# Editing a nanobody against YALI0D02453p

The starting design is a nanobody that rests all three CDR loops and part of its framework against YALI0D02453p from *Yarrowia lipolytica*, covering several target loops and a short stretch of strand.

Starting nanobody: QVQLQESGGGLVQAGGSLRLSCAVSGSGFSIYYAGWYRQAPGKQREFVASINRNGYTTYRDSVKGRFTISRDNAKNTVYLQMNSLKPEDTAVYYCNALLISIEHSGEATFYWGQGTQVTVSS

Target: MGMIYIKQAQQEHTSTSQLPLIAGNNSYLGDLLNSDAPPDKQLSAGFFRQLKGEPLKYKYDYDEMKICVEGGMRVSDGTQTVDAKPGDIFYFHDGDEITFDTDDYALNFFVGLRPKGQV

Here is the predicted structure of the unmutated complex.
């Protein structure tokens, strides 16, 4: 099997009507690509849209890398807080407790080592 | 146009069974991987089950042992067999899938179905 690609994924698959609401009324996240691997080796990739409102507190039980692609997001691990801008990349370790917040909105692409939908 | 069409929903008593189907309408695309989500009124849409290209499956803990996702590539269809149904399984069930183009190698797009109602009476 050759490479798989989704045209204009950031533009076409990231609205609040498409991404599942996972918390509050303002945290949306959905997988778009999942690898062919067994569940314990599966990569799941997709988009996370955070809107202004209640901060999302999230405990990772897997490793994930994330890039901010639109807007801006305040990211805290309890010891440091970063104002993420488009182009900033994060690595969240298994066991990290992260708070995501924003003054407007943020859109992020992520890849996590986890089965589809296990968020 | 290409669509995902769910079927097989309905009203069933607790302890009963239903089999949901999700089929690709139209030609030129096949299912690469698929999953099922569900949403009860006033609740968030939640993951239920997935099956990837190689047939590996993943389930929400509350449905393990009761629900089975499967696929029939010849029919371009994914199924959710739901056994030992409980009132808390009542929801609209949505399939989603990454569909891959048969003619344009590697080109894919992501679709949600329209949903099918499952109602489990006590």
């Amino acid at each position: 099997m050759g490479m798989i690609y989704i045209k204009q994924a950031q533009q076409e698959h990231t609205s609040t009507s498409q991404l599942p609401l996972i918390a509050g009324n303002n945290s949306y996240l959905g997988d778009l690509l999942n690898s062919d691997a067994p569940p314990d080796k599966q990569l799941s990739a997709g988009f996370f849209r955070q809107l202004k409102g209640e901060p999302l507190k999230y405990k990772y039980d897997y490793d994930e890398m994330k890039i901010c692609v639109e807007g801006g997001m305040r990211v805290s691990d309890g010891t440091q807080t970063v104002d993420a801008k488009p182009g900033d990349i994060f690595y969240f370790h298994d066991g990290d407790e992260i708070t995501f917040d924003t003054d407007d909105y943020a859109l992020n692409f992520f890849v996590g080592l986890r089965p589809k939908g296990q968020v | 146009q290409v669509q995902l069409q769910e079927s097989g929903g309905g009203l069933v008593q607790a302890g009963g069974s239903l089999r949901l189907s999700c089929a690709v309408s139209g030609s030129g695309f096949s299912i690469y991987y698929a999953g099922w989500y569900r949403q009860a009124p006033g609740k968030q849409r939640e993951f239920v089950a997935s099956i990837n290209r190689n047939g590996y499956t993943t389930y929400r803990d509350s449905v393990k042992g009761r629900f089975t996702i499967s696929r029939d590539n010849a029919k371009n269809t994914v199924y959710l067999q739901m056994n030992s149904l409980k009132p808390e399984d009542t929801a609209v069930y949505y399939c989603n899938a990454l569909l891959i183009s048969i003619e344009h190698s590697g080109e894919a797009t992501f679709y949600w179905g329209q949903g099918t109602q499952v109602t489990v009476s006590s």

Numbering is sequential along each chain and follows no antibody scheme. Residues belong to the nanobody unless marked as the target's.

CDR1 meets the strand at target Leu32 and Leu33, while CDR2 follows the loop from target Ser35 to Pro39. Both also reach target Lys116. CDR3 pairs its backbone with that of target Tyr5.

All structures and outcomes here come from computation, and none was measured in an experiment. Each round edits the best design so far, called the reference, and is compared with it.

## Round 1: Tyr33 to Asp, Phe110 to Lys

What happens when two interface aromatics become charged?

Predicted affinity holds about steady, and neither edit is kept. Asp33 gains a salt bridge to target Lys116 but loses tyrosine's packing and its hydrogen bonds to the target strand. Lys110 trades contact with target His13 for a hydrogen bond to the backbone of target Asp31, and brings a like charge near target Lys116. Gains and costs may cancel.

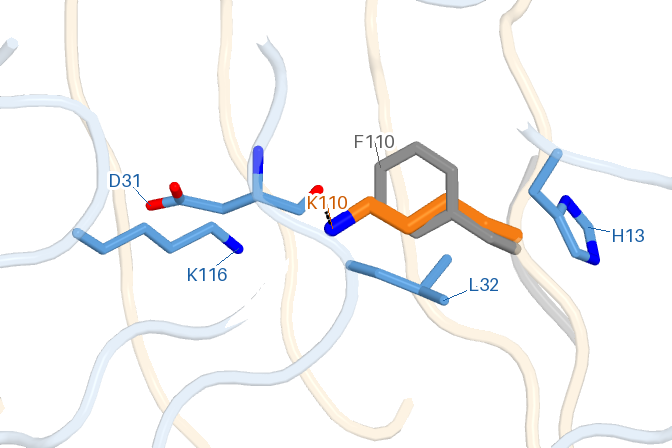
Phe110 to Lys, with the old side chain gray, the new one orange, and target His13, Asp31, Leu32 and Lys116 blue. In every panel, a dashed line is a polar contact in that particular model; the text follows the consensus of the predictions, so the two can differ.

## Round 2: Ser50 to Gln, Ala108 to Trp

How does the design respond when two small residues grow?

Predicted affinity falls sharply, and both edits are dropped. In the reference, Ser50 rests against target Lys116 and Ala108 pairs its backbone with target Tyr5. The edited nanobody cannot be placed reliably on the target, so there are no new contacts to interpret. Crowding by tryptophan is only a possibility.

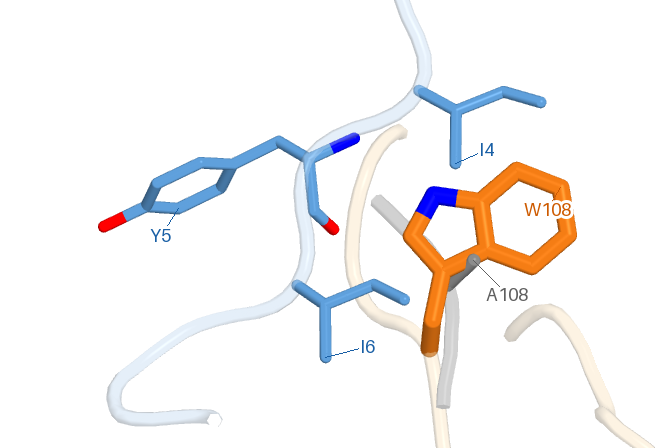
Ala108 to Trp, with target Ile4, Tyr5 and Ile6.

## Round 3: Leu98 to Tyr

What does an aromatic ring do at this CDR3 position?

It brings a large fall in predicted affinity, so leucine stays. Leu98 lies against target Ile6, whereas the tyrosine variant yields no dependable model of the complex. This hydrophobic spot probably cannot accommodate a longer, rigid side chain with a polar tip.

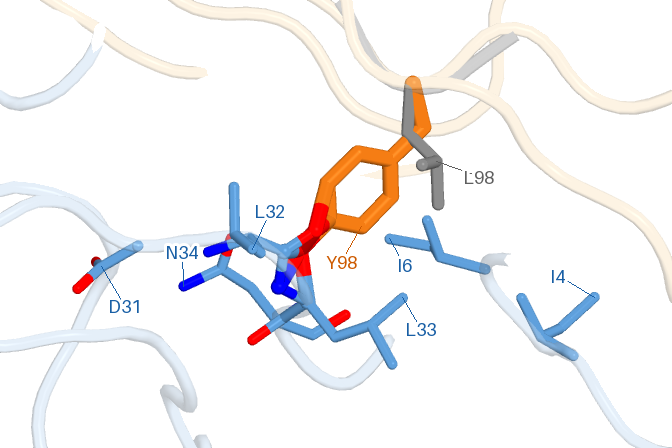
Leu98 to Tyr, with target Ile4, Ile6 and Asp31 through Asn34.

## Round 4: Tyr59 to Ala

What follows from removing this CDR2 ring?

Predicted affinity is essentially unchanged, and the reference keeps tyrosine. Either residue only grazes target Gln118, which suggests that the ring contributes little to the interface.

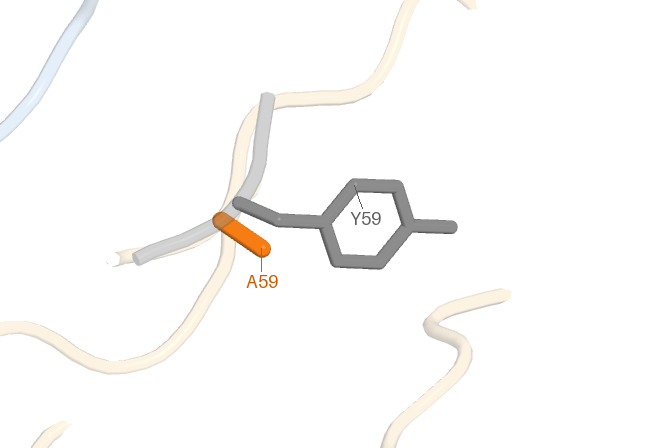
Tyr59 to Ala, with no target residue near enough to draw.

## Round 5: Phe110 to Pro

How does proline compare with phenylalanine late in CDR3?

Predicted affinity rises greatly, and this design becomes the reference. Pro110 retains the contacts with target His13 and Leu32 and adds target Ile6. Elsewhere, Asn96 gains a hydrogen bond to target Lys116. The compact ring may fit this patch more closely, and its restricted backbone may help set the loop's shape.

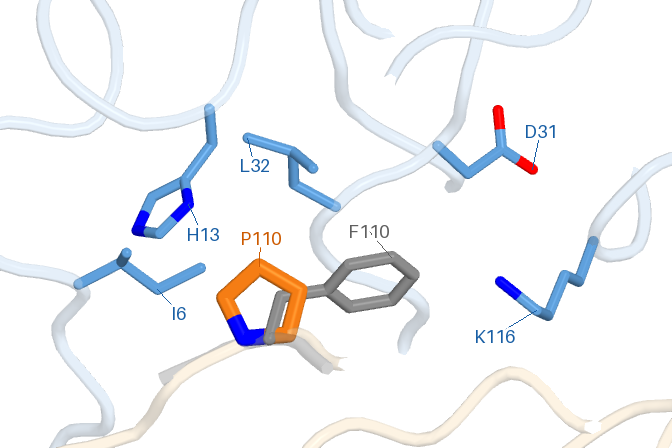
Phe110 to Pro, with target Ile6, His13, Leu32 and Lys116.

## Round 6: Thr57 to Pro, Glu107 to Tyr

What comes of a CDR2 proline together with a CDR3 tyrosine?

The pair lowers predicted affinity and is discarded. Tyr107 lies against target Tyr5 and Lys7 as glutamate does, but cannot form the salt bridge to that lysine. Position 57 only skims target Pro39 either way. The lost charge pair is a plausible cause, though proline could also strain CDR2.

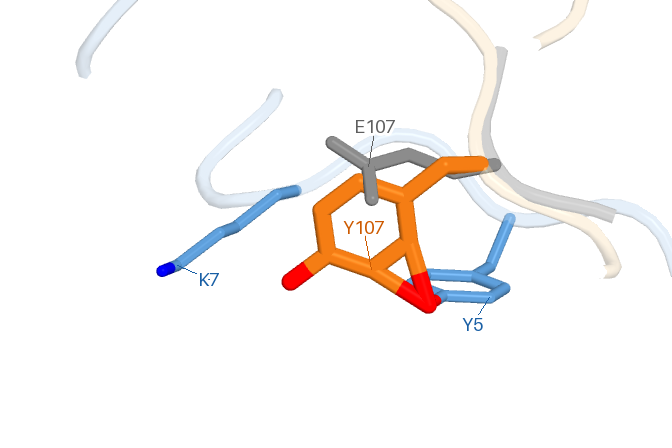
Glu107 to Tyr, with target Tyr5 and Lys7.

## Round 7: Ser50 to Gln, Tyr56 to Phe

What if CDR2 gains an amide and its ring loses a hydroxyl?

Predicted affinity falls, so the reference stands. Gln50 adds hydrogen bonds to target Asn34 and Lys116, while the ring at 56 shifts from target Pro39 toward Asp36. Tyr33 loses its packing with target Asn34 and Lys116, and Asn52 its bond to the backbone of target Asp36. The new contacts may not repay this disturbance of their neighbors.

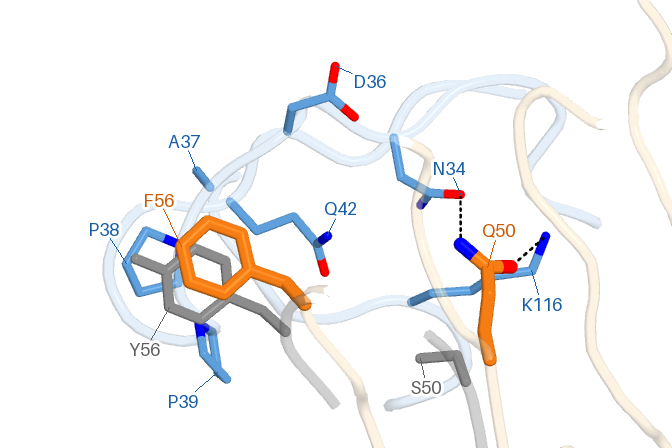
Tyr56 to Phe and Ser50 to Gln, with target Asn34, Asp36 through Pro39, and Lys116.

## Round 8: Arg53 to Tyr, Thr57 to Tyr, Gly106 to Tyr

How do three new tyrosines fare?

A steep fall in predicted affinity rules out the set. Tyr53 lacks arginine's salt bridge to target Asp36, and Asn52 also loses hold of that residue. Tyr106 keeps the backbone bond to target Tyr5 and adds packing, while position 57 stays peripheral. Disruption around target Asp36 may contribute, but no edit is tested alone.

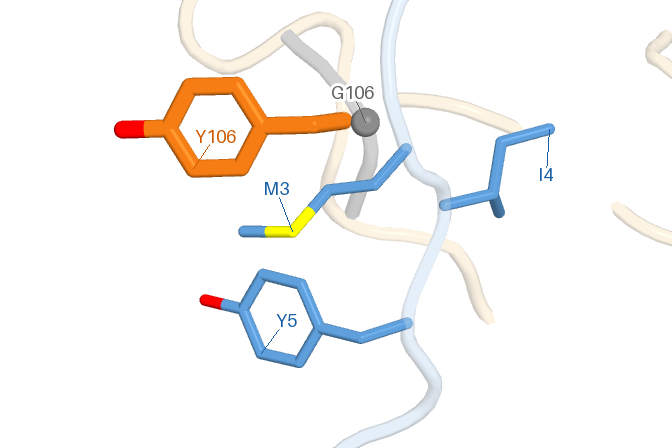
Gly106 to Tyr, with target Met3, Ile4 and Tyr5.

## Round 9: Asn96 to Leu, Thr109 to Asp

What results from making one CDR3 residue nonpolar and another acidic?

Predicted affinity falls a long way, and neither edit survives. Leu96 cannot make asparagine's hydrogen bond to target Lys116. Asp109 forms one to target His13, which threonine hardly reaches. Depriving the lysine of a polar partner, or partly burying a new charge, could outweigh that gain.

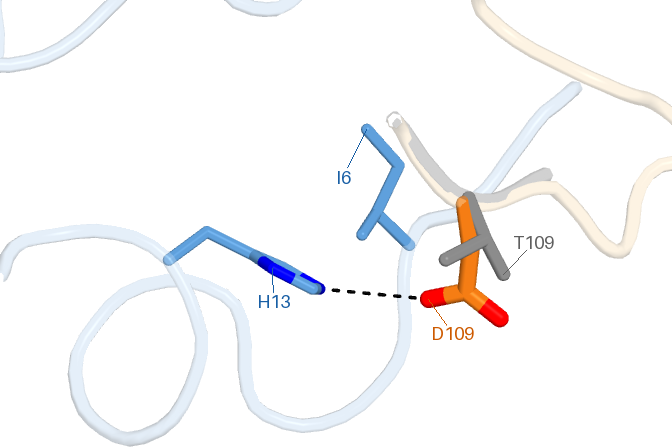
Thr109 to Asp, with target Ile6 and His13.

## Round 10: Tyr32 to Lys

What does a positive charge do beside target Asp36?

Predicted affinity stays level, and the edit is not adopted. Lys32 still touches target Ile4, replaces tyrosine's hydrogen bond to target Asp36 with a salt bridge, and bonds to the backbone of target Asn34. Gln44 loses a hydrogen bond to target Gly24. The new pairings may merely offset the lost ones and the cost of shedding water.

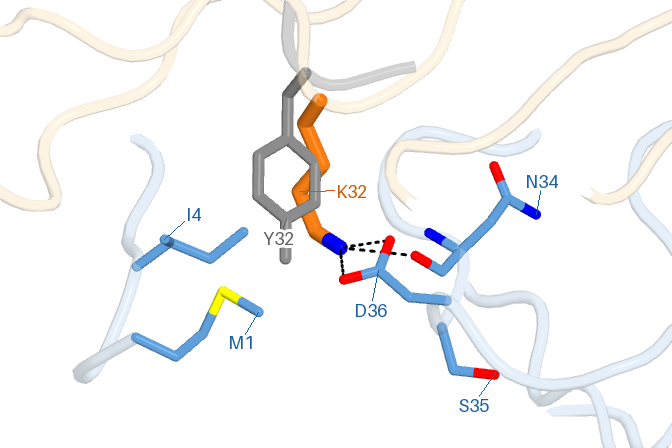
Tyr32 to Lys, with target Ile4, Asn34 and Asp36.

## Round 11: Tyr32 to Asn, Ile100 to Leu

How does reshaping two side chains near target Ile4 turn out?

Predicted affinity rises, and both edits enter the reference. Leu100 settles against target Ile4, which Ile100 only brushes in the previous reference. Asn32 largely withdraws from target Ile4 and Asp36, and Arg53 loses its salt bridge to the latter. Better hydrophobic fit may outweigh these losses, though the credit cannot be assigned to either edit.

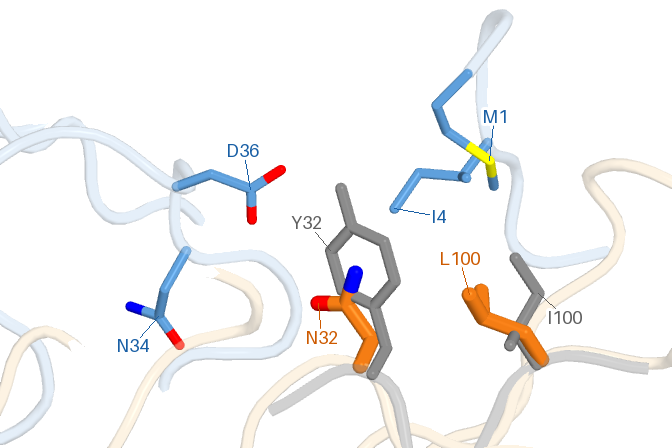
Tyr32 to Asn and Ile100 to Leu, with target Met1, Ile4, Asn34 and Asp36.

## Round 12: Ser105 to Asp

What is the effect of an extra negative charge in CDR3?

There is no clear change in predicted affinity, and serine remains. Both side chains make only glancing contact with target Tyr5, so the charge probably stays in solvent.

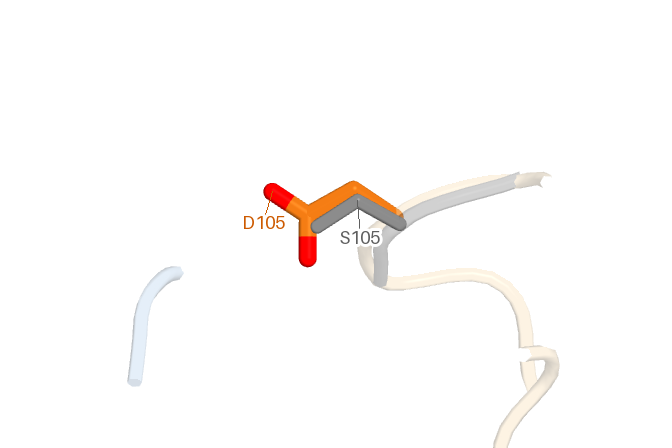
Ser105 to Asp, with no target residue close enough to show.

## Round 13: Tyr59 to Pro, Gly106 to Glu, Pro110 to Phe

What happens when phenylalanine returns alongside two other edits?

Predicted affinity falls heavily, and the reference is retained. Phe110 touches target Leu32 but lacks proline's contacts with target Ile6 and His13, and the bond from Asn96 to target Lys116 disappears. Glu106 preserves the backbone pairing, and position 59 remains marginal. This roughly mirrors round 5, making the loss of Pro110 the likeliest cause.

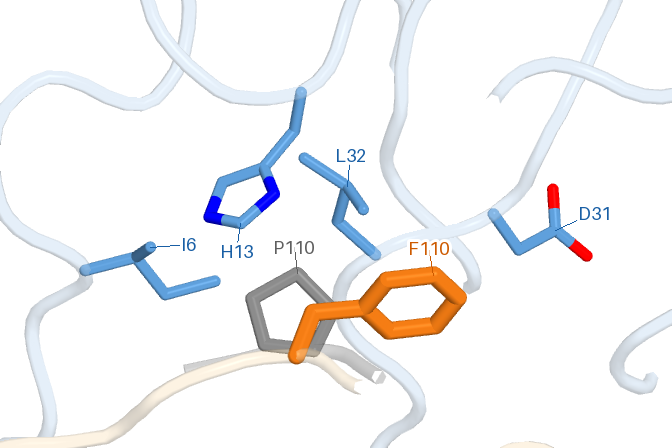
Pro110 to Phe, with target Ile6, His13, Asp31 and Leu32.

## Round 14: Asn96 to His, Leu98 to Ile

How do a polar-for-polar swap and a leucine isomer fare together?

They produce a large fall in predicted affinity and are set aside. His96 still hydrogen bonds to target Lys116, but Ile98 meets target Leu32 in place of Ile6. Branching nearer the backbone may spoil the fit at 98, although histidine's bulk could matter too.

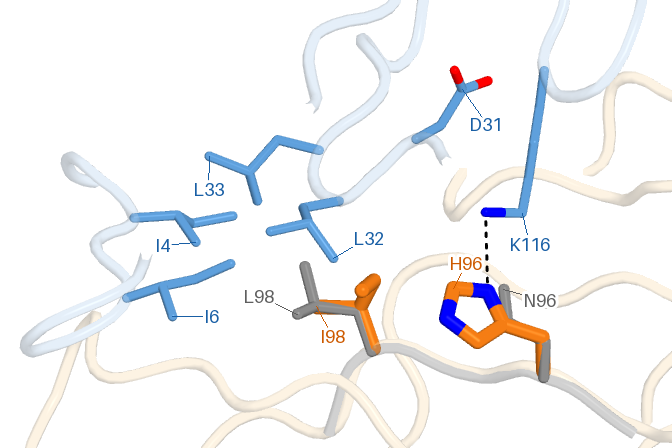
Leu98 to Ile and Asn96 to His, with target Ile6, Leu32, Leu33 and Lys116.

## Round 15: Thr58 to Ser, Ser105 to Asp

What does removing a CDR2 methyl group do alongside Asp105?

Predicted affinity hardly moves, so neither edit is carried forward. Ser58 exchanges threonine's packing against target Pro115 and Gln118 for a hydrogen bond to that glutamine, which the backbone of Tyr59 also engages. Asp105 remains at the fringe. The exchange looks roughly even.

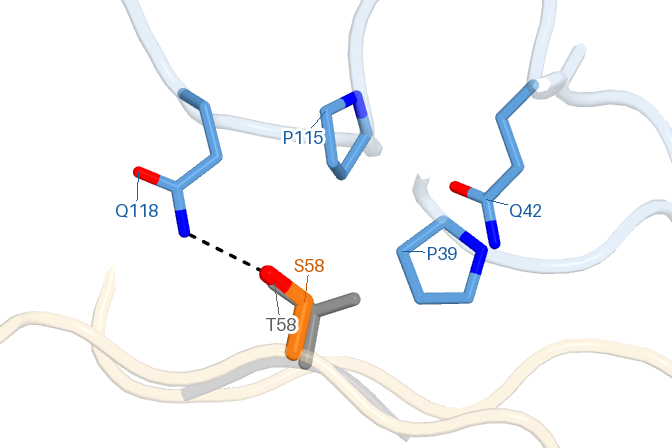
Thr58 to Ser, with target Pro39, Gln42, Pro115 and Gln118.

## Round 16: Tyr33 to Arg, Leu98 to Ile, Gly106 to Arg

What do two arginines and an isoleucine bring?

Predicted affinity falls far below that of the reference, which stays. Arg33 leaves target Leu32, Leu33 and Lys116 for a salt bridge to target Asp36. Ile98 again misses target Ile6, now touching target Leu33. Arg106 keeps its backbone bond and adds contact with target Met3 and Ile4. Ile98, shared with round 14, is a suspect but is not isolated.

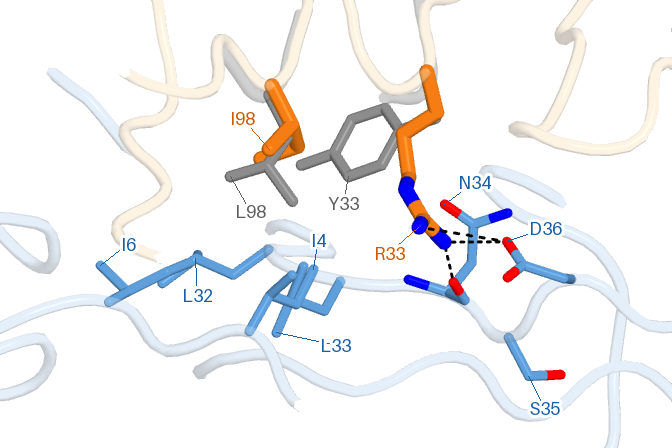
Tyr33 to Arg and Leu98 to Ile, with target Ile4, Ile6 and Leu32 through Asp36.

## Round 17: Asn32 to Tyr, Tyr33 to Asp, Thr58 to Asn

What if Tyr32 returns with an acidic neighbor and a new CDR2 amide?

The result is about the same predicted affinity, and nothing is kept. Tyr32 regains target Ile4 and Asp36, but Asp33 gives up tyrosine's broad contacts and forms no salt bridge. Asn58 lies against target Pro39 and Pro115, while Asn52 loses bonds to target Ser35 and Asp36. The contacts do not clearly explain why these losses cost so little.

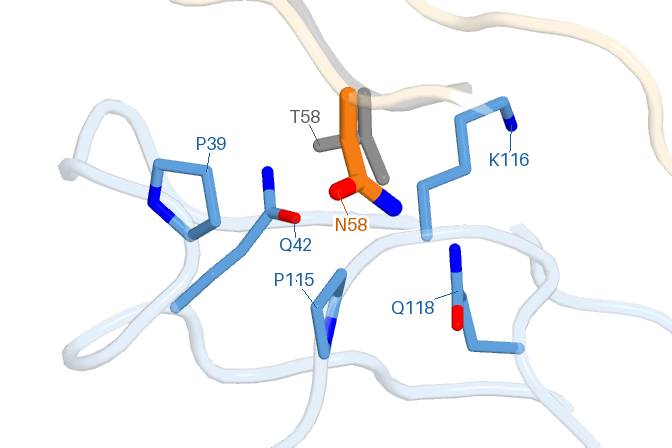
Thr58 to Asn, with target Pro39, Pro115 and Gln118.

## Round 18: Tyr33 to Asp, Asn54 to Pro, Thr58 to Ser

How do Asp33 and Ser58 behave alongside a CDR2 proline?

Predicted affinity rises, and all three join the reference. Asp33 trades much of tyrosine's strand contact for a salt bridge to target Lys116, whose backbone gains a hydrogen bond from Ser50. Pro54 rests against target Asp36 in place of asparagine's hydrogen bond, and Ser58 bonds to target Gln118. Asn52 loses contact with target Asp36, and Pro110 with target Ile6. Asp33 and Ser58 both appear in earlier neutral rounds, so the gain may come from Pro54 or from the combination.

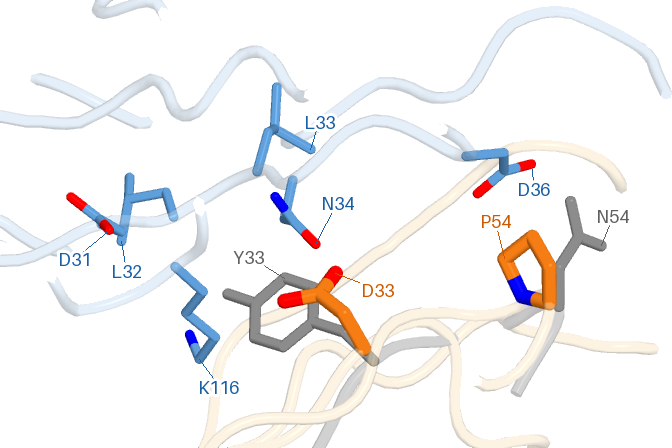
Tyr33 to Asp and Asn54 to Pro, with target Leu32, Leu33, Asn34, Asp36 and Lys116.

## What this target wants from a binder

The best design comes from round 18, with predicted affinity far above the start. It carries Tyr32 to Asn, Tyr33 to Asp, Asn54 to Pro, Thr58 to Ser, Ile100 to Leu and Phe110 to Pro.

Final nanobody: QVQLQESGGGLVQAGGSLRLSCAVSGSGFSINDAGWYRQAPGKQREFVASINRPGYTSYRDSVKGRFTISRDNAKNTVYLQMNSLKPEDTAVYYCNALLLSIEHSGEATPYWGQGTQVTVSS

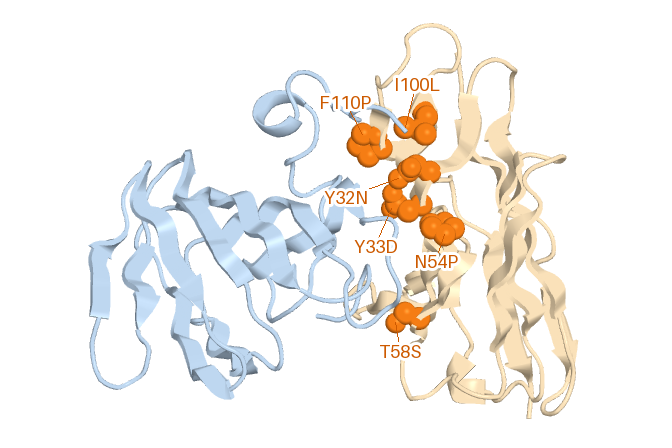
The final complex, with the target pale blue, the nanobody pale orange, and side chains that differ from the start as orange spheres.

The predictions favor closely fitted nonpolar side chains in CDR3: proline at 110 against target His13 and Leu32, leucine at 98 against target Ile6 and Leu33, and leucine at 100 against target Ile4. Single edits support the first two, while Leu100 is tested only with Asn32. Positions 106 and 108 supply backbone pairing with target Tyr5, and framework residues Gln44, Phe47 and Trp112 add contacts whose value is untested.

Around this patch, the favored design gives the target's lysines polar partners: Asp33, Ser50 and Asn96 for target Lys116, and Glu107 for target Lys7. Asn52, Arg53, Pro54 and Tyr56 hold the loop around target Asp36, and the small hydroxyl side chain of Ser58 meets target Gln118. These preferences are less certain because none is tested alone.

The predictions argue against tyrosine at 98 and phenylalanine at 110 and, more tentatively, against isoleucine at 98, larger residues at 50, 96 or 108, and losing the charge at 107. The peripheral edits Tyr59 to Ala and Ser105 to Asp change little. An added hydrogen bond or salt bridge does not reliably raise predicted affinity, so judge each one together with the contacts it displaces.